The target is a putative oxidoreductase from Alphaproteobacteria.

Target sequence: MHTVNANGANIPALGFGTFRMPDDDVHRILPQALKLGFRHVDTAQIYKNEASVGEVIANSGIARGDIFLTTKVWVDQYKHADFIKSVDESLKKLKTDYVDLLLLHWPKSDVPLAERIGALNEVHKAGKVRNIGISNFNVALTEEAVKLSDAPIANN

Starting binder sequence: QDLEVFKDKEAGFELWFYVKNLSEEDEKKIEELAKDASSGDDEAIIKLLKYLADLEKNAKDSDSSSSKILRFQYLGNGEFFLGYYPINN

In silico complex, binder last:
Amino acid sequence: MHTVNANGANIPALGFGTFRMPDDDVHRILPQALKLGFRHVDTAQIYKNEASVGEVIANSGIARGDIFLTTKVWVDQYKHADFIKSVDESLKKLKTDYVDLLLLHWPKSDVPLAERIGALNEVHKAGKVRNIGISNFNVALTEEAVKLSDAPIANN
Amino acid sequence: QDLEVFKDKEAGFELWFYVKNLSEEDEKKIEELAKDASSGDDEAIIKLLKYLADLEKNAKDSDSSSSKILRFQYLGNGEFFLGYYPINN
């Protein structure tokens, strides 16, 4: 499997995003993608399908370390305590102790960027997330996020 | 991604794929398969997945002269997005 480097993250070249997939479609289609060699699986808290994704991966017969799993924190969970709790809930739904990449899903929030990046750094340091990143950030916000982070920032 | 934008839309999913040696013939075939898959038919979706997997399996790292990121997104209602982006940078 070829990989692509995204600022420190080595992401498998075949990616399957579960955006707008109902649980039934996840259970029907995602196993076929994995059998065909897809090894990057992308979900998010807001997709409401993390539990189905976790179940498919757990039942796939593929070692967890051979799957690159991405999820994303939704803007409503950016306050520090909510952030930490939401990541723990995502890991529980995904049936794993870690994800390979955790993204801030969207830049819009009343929560200061330093607080969101700090929470991201905290879950990374705790070993719950192997790589951290941002999504839908413009150049200025990306530069600020990089300044604030004590770990490399991947951009999806 | 934005819940409000997608409130009234049917189910879908996204595929992305880094391609190093994508020919014009492969681009045409991918578009044809994506169009068929946009119906939401499982067999059509699996054909697209298999085609991309076979392309990745057969890709040569050292021979790339036209490398692209392919993003396919379908909404399950006959609508789809297909975009090609140059690798990097």
């Amino acid at each position: 499997m070829h990989t692509v480097n995204a600022n420190g993250a080595n992401i498998p070249a075949l990616g399957f995003g579960t955006f707008r997939m109902p649980d039934d479609d996840v259970h029907r289609i995602l196993p076929q993608a994995l059998k065909l060699g897809f090894r990057h699986v992308d979900t998010a808290q807001i997709y409401k399908n993390e539990a189905s994704v976790g179940e498919v991966i757990a039942n796939s017969g593929i070692a967890r370390g051979d799957i690159f799993l991405t999820t994303k924190v939704w803007v409503d969970q950016y306050k520090h305590a909510d952030f930490i709790k939401s990541v723990d809930e995502s890991l529980k739904k995904l049936k794993t102790d870690y994800v390979d990449l955790l993204l801030l899903h969207w830049p819009k929030s009343d929560v200061p960027l330093a607080e969101r990046i700090g929470a991201l750094n905290e879950v990374h340091k705790a070993g719950k997330v192997r790589n951290i990143g941002i999504s839908n950030f413009n150049v200025a916000l990306t530069e600020e996020a990089v300044k604030l982070s004590d770990a490399p920032i991947a951009n999806n | 991604q934005d819940l409000e934008v997608f409130k009234d839309k049917e189910a879908g999913f996204e595929l992305w794929f880094y391609v190093k040696n994508l020919s014009e013939e492969d681009e045409k075939k991918i578009e044809e398969l994506a169009k068929d898959a946009s119906s939401g038919d499982d067999e059509a979706i699996i054909k697209l997945l298999k085609y991309l997997a076979d392309l990745e399996k057969n890709a040569k790292d050292s021979d790339s002269s036209s490398s692209k990121i392919l993003r396919f997104q379908y909404l399950g209602n006959g609508e789809f997005f297909l975009g090609y982006y140059p690798i990097n940078n």

Every structure and every effect on binding described here is computed, not measured.

The first mutant changes binder glutamine 1 to glutamate, leucine 3 to isoleucine, tyrosine 18 to methionine and isoleucine 45 to glutamate. Gln1 grazes target Phe19 and Trp74, Leu3 touches target Ile46, and Ile45 touches target Ile29. Tyr18, on the first strand, lies against target Val4 and Ala13, with a backbone hydrogen bond to the latter. Against the starting design, this mutant is predicted to bind far more weakly. The pose shifts, and although Glu45 forms a salt bridge with target Arg28, the other new residues find no steady partner. Lost nonpolar packing may contribute, but no single mutation can be blamed. The start remains the working design.

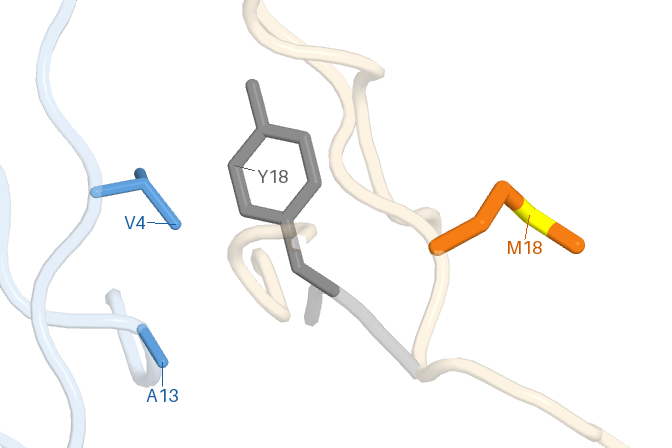
Tyrosine 18 to methionine beside target Val4 and Ala13, with the old side chain gray, the new one orange and the target blue. Here and below, any dashes link polar atoms that lie close in one sampled model; some don't hold up in repeat predictions, and the text doesn't count them.

Next come binder leucine 3 to tryptophan, tryptophan 16 to lysine, tyrosine 18 to tryptophan and leucine 49 to isoleucine. Leu3 and Tyr18 start as above. Trp16 covers target Gly15, Gly17, His40 and Asp42, and Leu49 meets target Phe16, Ala33, Leu36 and Phe38. Together these mutations are predicted to disfavor binding, and they are dropped. Trp3 reaches target Trp106 and Trp18 adds target Ile11, but Lys16 keeps only target Gly15 and Ile49 loses target Phe16. The losses perhaps outweigh the gains.

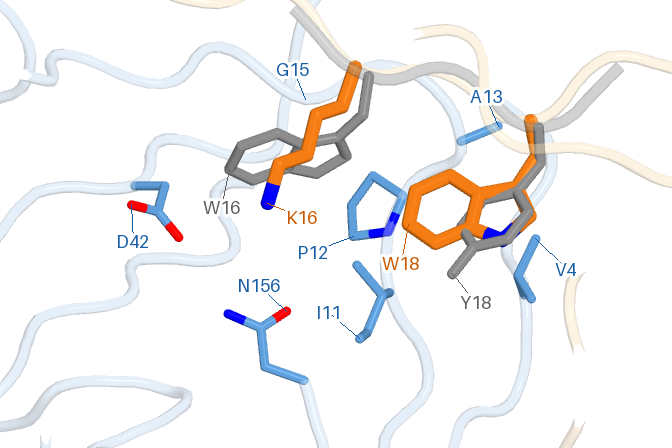
Tryptophan 16 to lysine and tyrosine 18 to tryptophan, with target Val4, Ile11, Ala13, Gly15 and Asp42.

On the binder's second strand, phenylalanine 72 to valine replaces a residue with no steady target contact. No effect on affinity is expected, and the mutation is not kept. Valine likewise stays clear of the target.

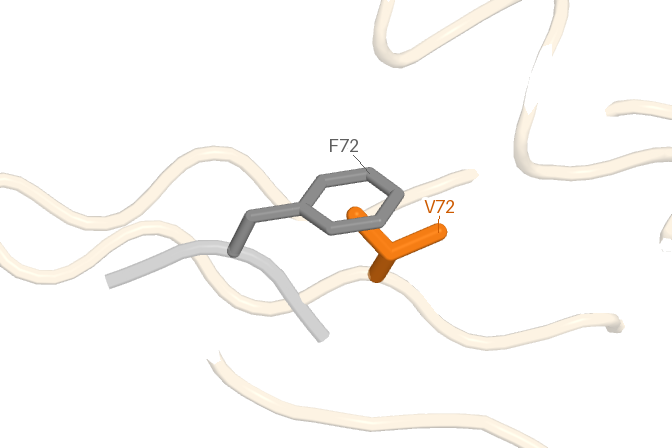
Phenylalanine 72 to valine, with no target residue near enough to draw.

Leucine 49 to methionine, alone, changes the residue on the binder's second helix that faces target Phe16, Ala33, Leu36 and Phe38. This mutant is predicted to bind tighter and becomes the working design. Methionine retains those partners and adds target Gln32, while binder Tyr18 picks up target Ile11. A longer, flexible, unbranched side chain probably fits this hydrophobic patch more fully.

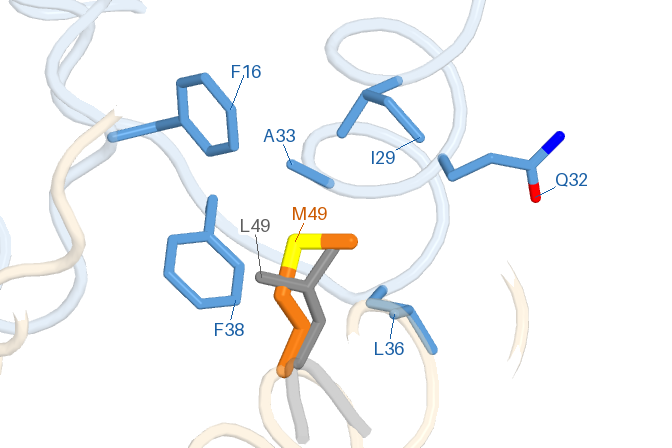
Leucine 49 to methionine among target Phe16, Gln32, Ala33, Leu36 and Phe38.

Further along that helix is glutamate 56 to phenylalanine. Glu56 touches target Met1, His2 and Leu14, and hydrogen-bonds with both the backbone and side chain of His2. The mutation is predicted to disfavor binding and is rejected. The ring rests on target His2, Ala13 and Leu14, but the hydrogen bonds vanish. Packing apparently cannot replace what the carboxylate supplies.

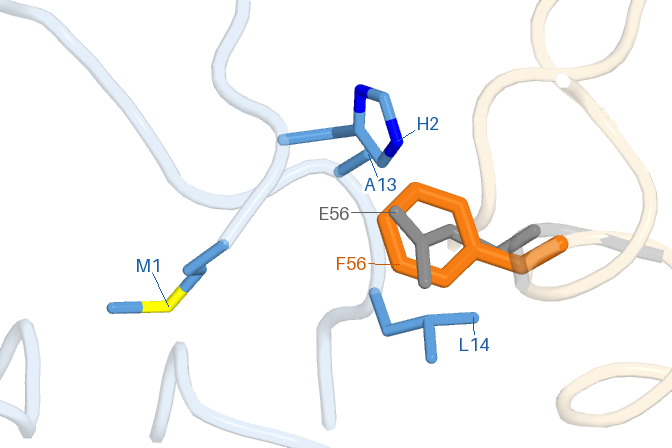
Glutamate 56 to phenylalanine near target Met1, His2, Ala13 and Leu14.

Alanine 11 to proline alters a binder loop residue resting on target Pro22. The expected effect on affinity is nil, so alanine stays. Proline makes the same contact, suggesting that the loop tolerates a stiffer backbone.

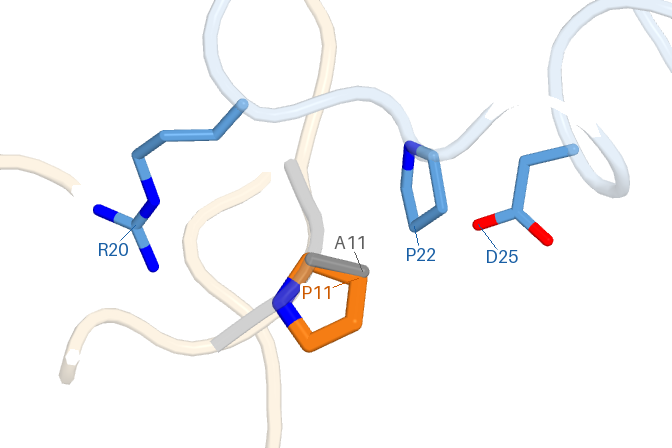
Alanine 11 to proline near target Arg20, Pro22 and Asp25.

Glutamate 14 to valine falls on the binder's first strand, where Glu14 touches target Gly17 and Phe19 and bonds backbone to backbone with Gly17. Mutant and working design are predicted to bind alike, and glutamate stays. Valine loses target Phe19 but preserves the backbone bond, which may matter more than the side chain.

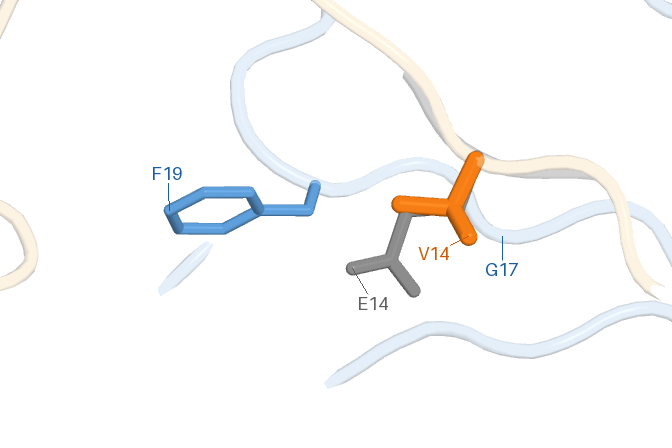
Glutamate 14 to valine beside target Gly17 and Phe19.

Binder leucine 3 to methionine changes a loop residue that now leans on target Trp106. Its predicted influence on binding is neutral, and it is set aside. Methionine has no steady partner, so the leucine contact seems dispensable.

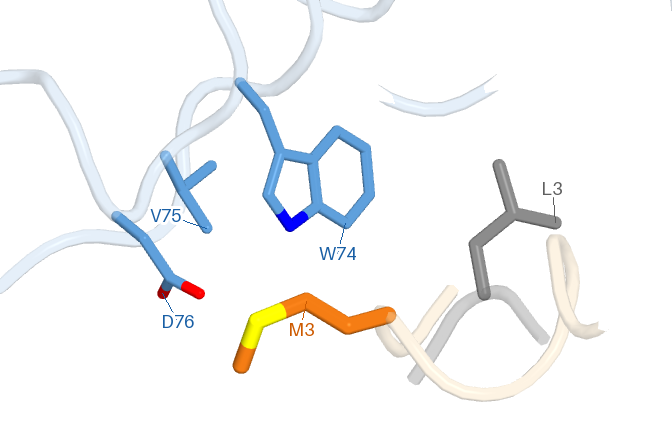
Leucine 3 to methionine near target Trp74, Val75 and Asp76.

In the binder's second helix, leucine 52 to isoleucine replaces a residue that only brushes target Leu14. The predicted effect on affinity is detrimental, so leucine stays. Isoleucine brushes target Leu14 and Phe38, which does not explain the loss. Branching next to the backbone may suit the helix less well.

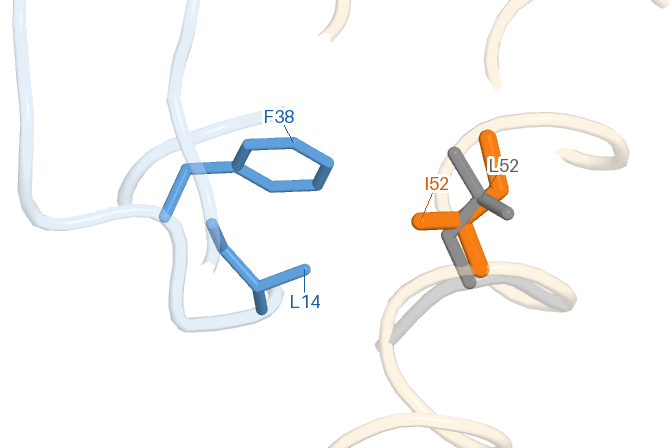
Leucine 52 to isoleucine beside target Leu14 and Phe38.

Binder glutamine 1 to aspartate changes the terminal residue, now hydrogen-bonded to target Trp106. The two designs are predicted to bind about equally, and glutamine stays. Aspartate merely grazes that tryptophan, suggesting that a bond from a chain end contributes little.

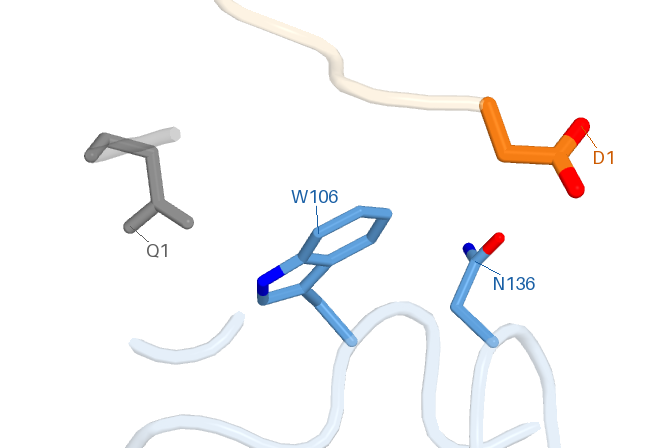
Glutamine 1 to aspartate near target Trp106 and Asn136.

Lysine 50 to arginine affects a binder helix residue lying against target Leu36. It is modelled as neutral for binding and is not kept. Arginine makes the same contact, presumably through its similar hydrocarbon stem.

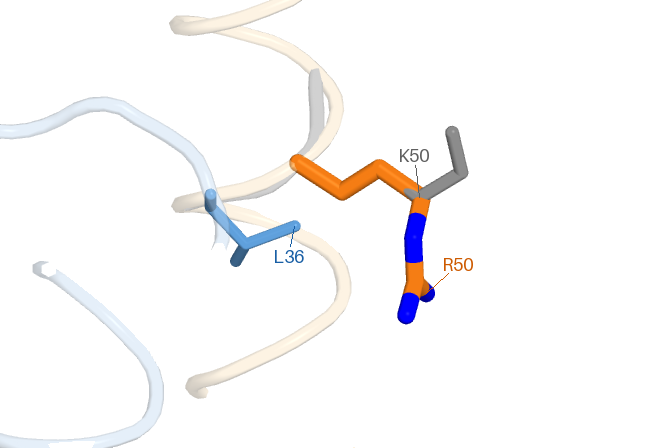
Lysine 50 to arginine beside target Leu36.

Valine 5 to phenylalanine enlarges a binder loop residue without a steady target partner. No change in affinity is expected, and valine stays. The new ring reaches target Phe19 and binder Phe6 gains target His105, so added contacts need not bring a predicted benefit.

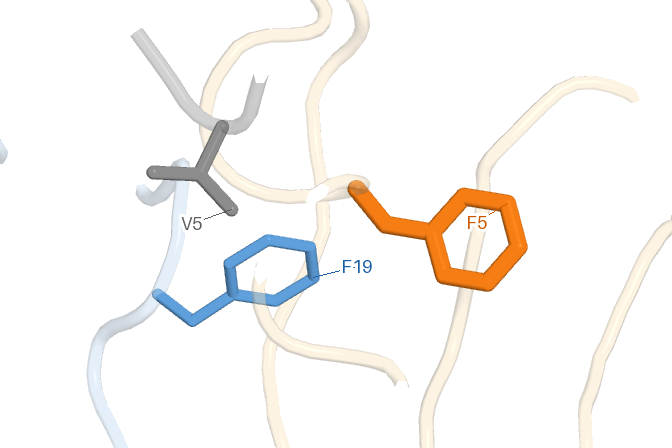
Valine 5 to phenylalanine beside target Phe19.

Tryptophan 16 to phenylalanine returns to the binder's first strand. In the working design, Trp16 lies over target Gly15 and shares a backbone hydrogen bond with it. The mutant is predicted to bind tighter and becomes the working design. Phenylalanine keeps both interactions, so the contacts offer no clear explanation. The smaller ring may sit more easily over the glycine.

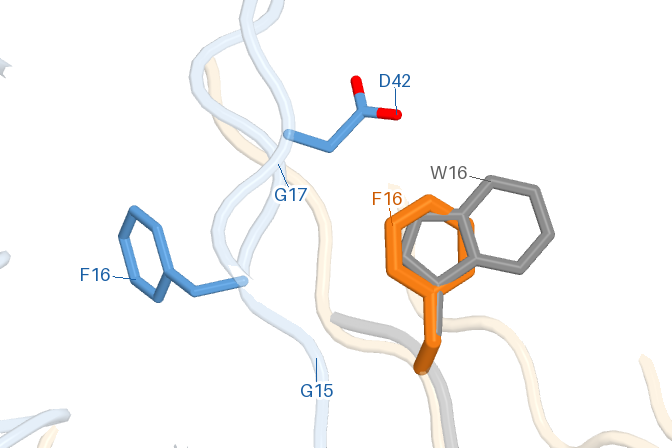
Tryptophan 16 to phenylalanine with target Gly15, Phe16, Gly17 and Asp42.

Lysine 60 to glycine strips the side chain from a binder loop residue whose backbone bonds to target His2. The predicted influence on binding is neutral, and lysine stays. Glycine makes the same bond, which needs no side chain.

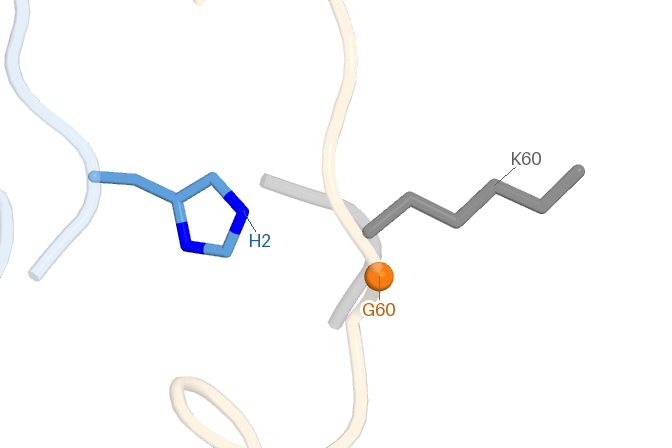
Lysine 60 to glycine beside target His2.

The next mutant combines binder lysine 7 to tyrosine, alanine 11 to glycine, alanine 59 to methionine and serine 67 to alanine. Lys7 and Ser67 have no steady target contact. Ala11 now just skims target Arg20, Pro22 and Asp25, and Ala59 skims target His2. The predicted effect on affinity is beneficial, and all four mutations enter the working design. Tyr7 settles among target Phe19, Ile46, Tyr47, Trp74 and His105, hydrogen-bonding to His105 and Trp106. Gly11 makes a backbone bond with target Arg20, Met59 touches and bonds to target His2, and Ala67 remains out of contact. A ring with a hydroxyl plausibly suits that aromatic, partly polar pocket, but no mutant isolates its contribution.

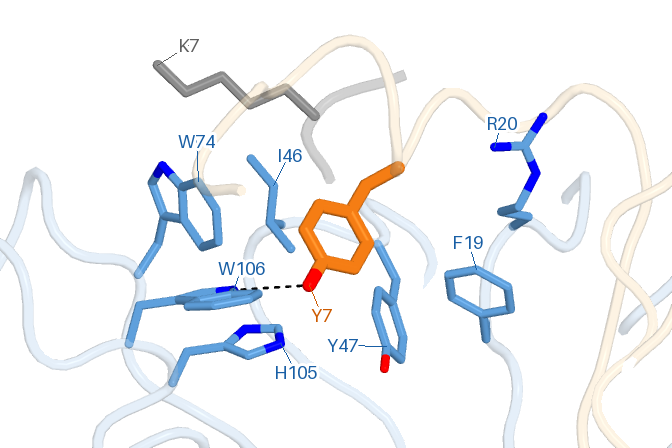
Lysine 7 to tyrosine among target Phe19, Ile46, Tyr47, Trp74, His105 and Trp106.

Another mutant combines binder glycine 11 to valine, tyrosine 18 to lysine, aspartate 42 to serine and glutamate 56 to tryptophan. Gly11 bonds to target Arg20, Tyr18 lies on target Val4 and Ala13, and Glu56 holds target His2. Binder Asp42 touches target Ile29 and forms a salt bridge with target Arg28. Against the working design, predicted binding is far weaker, and the mutant is discarded. No reliable pose emerges, so new contacts cannot be read. Disturbing several anchors at once is a likely cause.

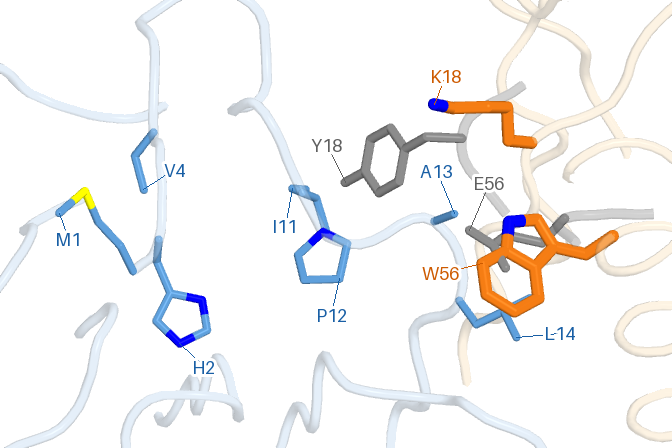
Glutamate 56 to tryptophan and tyrosine 18 to lysine, with target Met1, His2, Val4, Ala13 and Leu14.

Binder glycine 11 to proline is then combined with glutamate 31 to aspartate, serine 64 to glutamate and asparagine 89 to glutamine. Gly11 bonds to target Arg20, Glu31 has no steady partner, Ser64 touches target His2, and Asn89 grazes target Asn7 and Asn155. The set is predicted to be neutral for binding and is not adopted. Pro11 rests on target Pro22, and the other new residues make no steady contact. Binder Glu10 and Gly12 now bond through their backbones to target Arg20, possibly compensating for the lost bond.

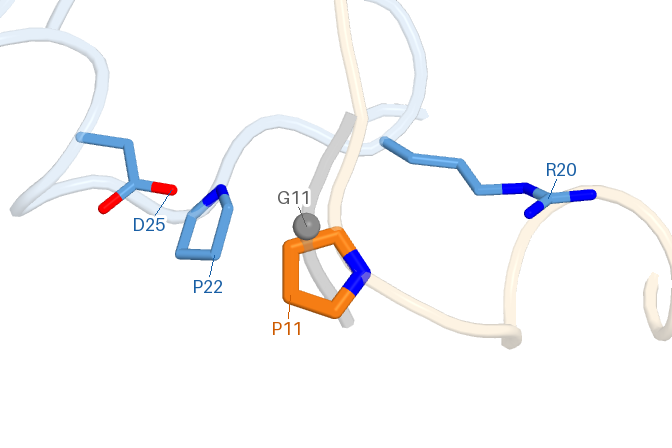
Glycine 11 to proline near target Arg20, Pro22 and Asp25.

The best design therefore carries Tyr7, Gly11, Phe16, Met49, Met59 and Ala67. It has a confidently modelled interface and is predicted to bind far better than the start.

Final binder sequence: QDLEVFYDKEGGFELFFYVKNLSEEDEKKIEELAKDASSGDDEAIIKLMKYLADLEKNMKDSDSSSAKILRFQYLGNGEFFLGYYPINN

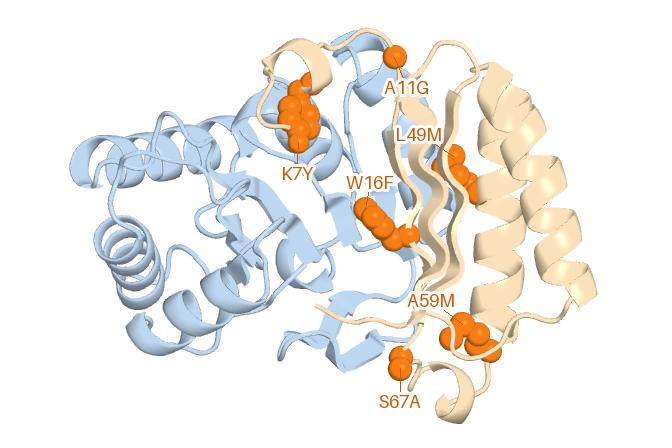
The final complex, with the target pale blue, the binder pale orange and side chains that differ from the start as orange spheres.

For this target, the predictions favor a binder strand, residues 13 to 18, that pairs through its backbone with target Ala13, Gly15, Gly17 and Phe19. Phenylalanine is preferred to tryptophan at binder position 16, and Tyr18 covers target Val4 and Ala13. Alongside, the helix does best with flexible, nonpolar methionine at 49, facing target Phe16, Ala33, Leu36 and Phe38, with leucine at 52, and with glutamate at 56 to hydrogen-bond to target His2. Tyrosine at binder position 7 in the pocket around target Trp74 and His105, methionine at 59 by target His2, and the binder's Asp42 salt bridge to target Arg28 all belong to the favored design, though none is tested alone.

Binder positions 1, 3, 5, 11, 14, 50, 60 and 72 tolerate the single mutations tried. The predictions argue against an aromatic ring at 56, isoleucine at 52, and changing several anchoring residues together.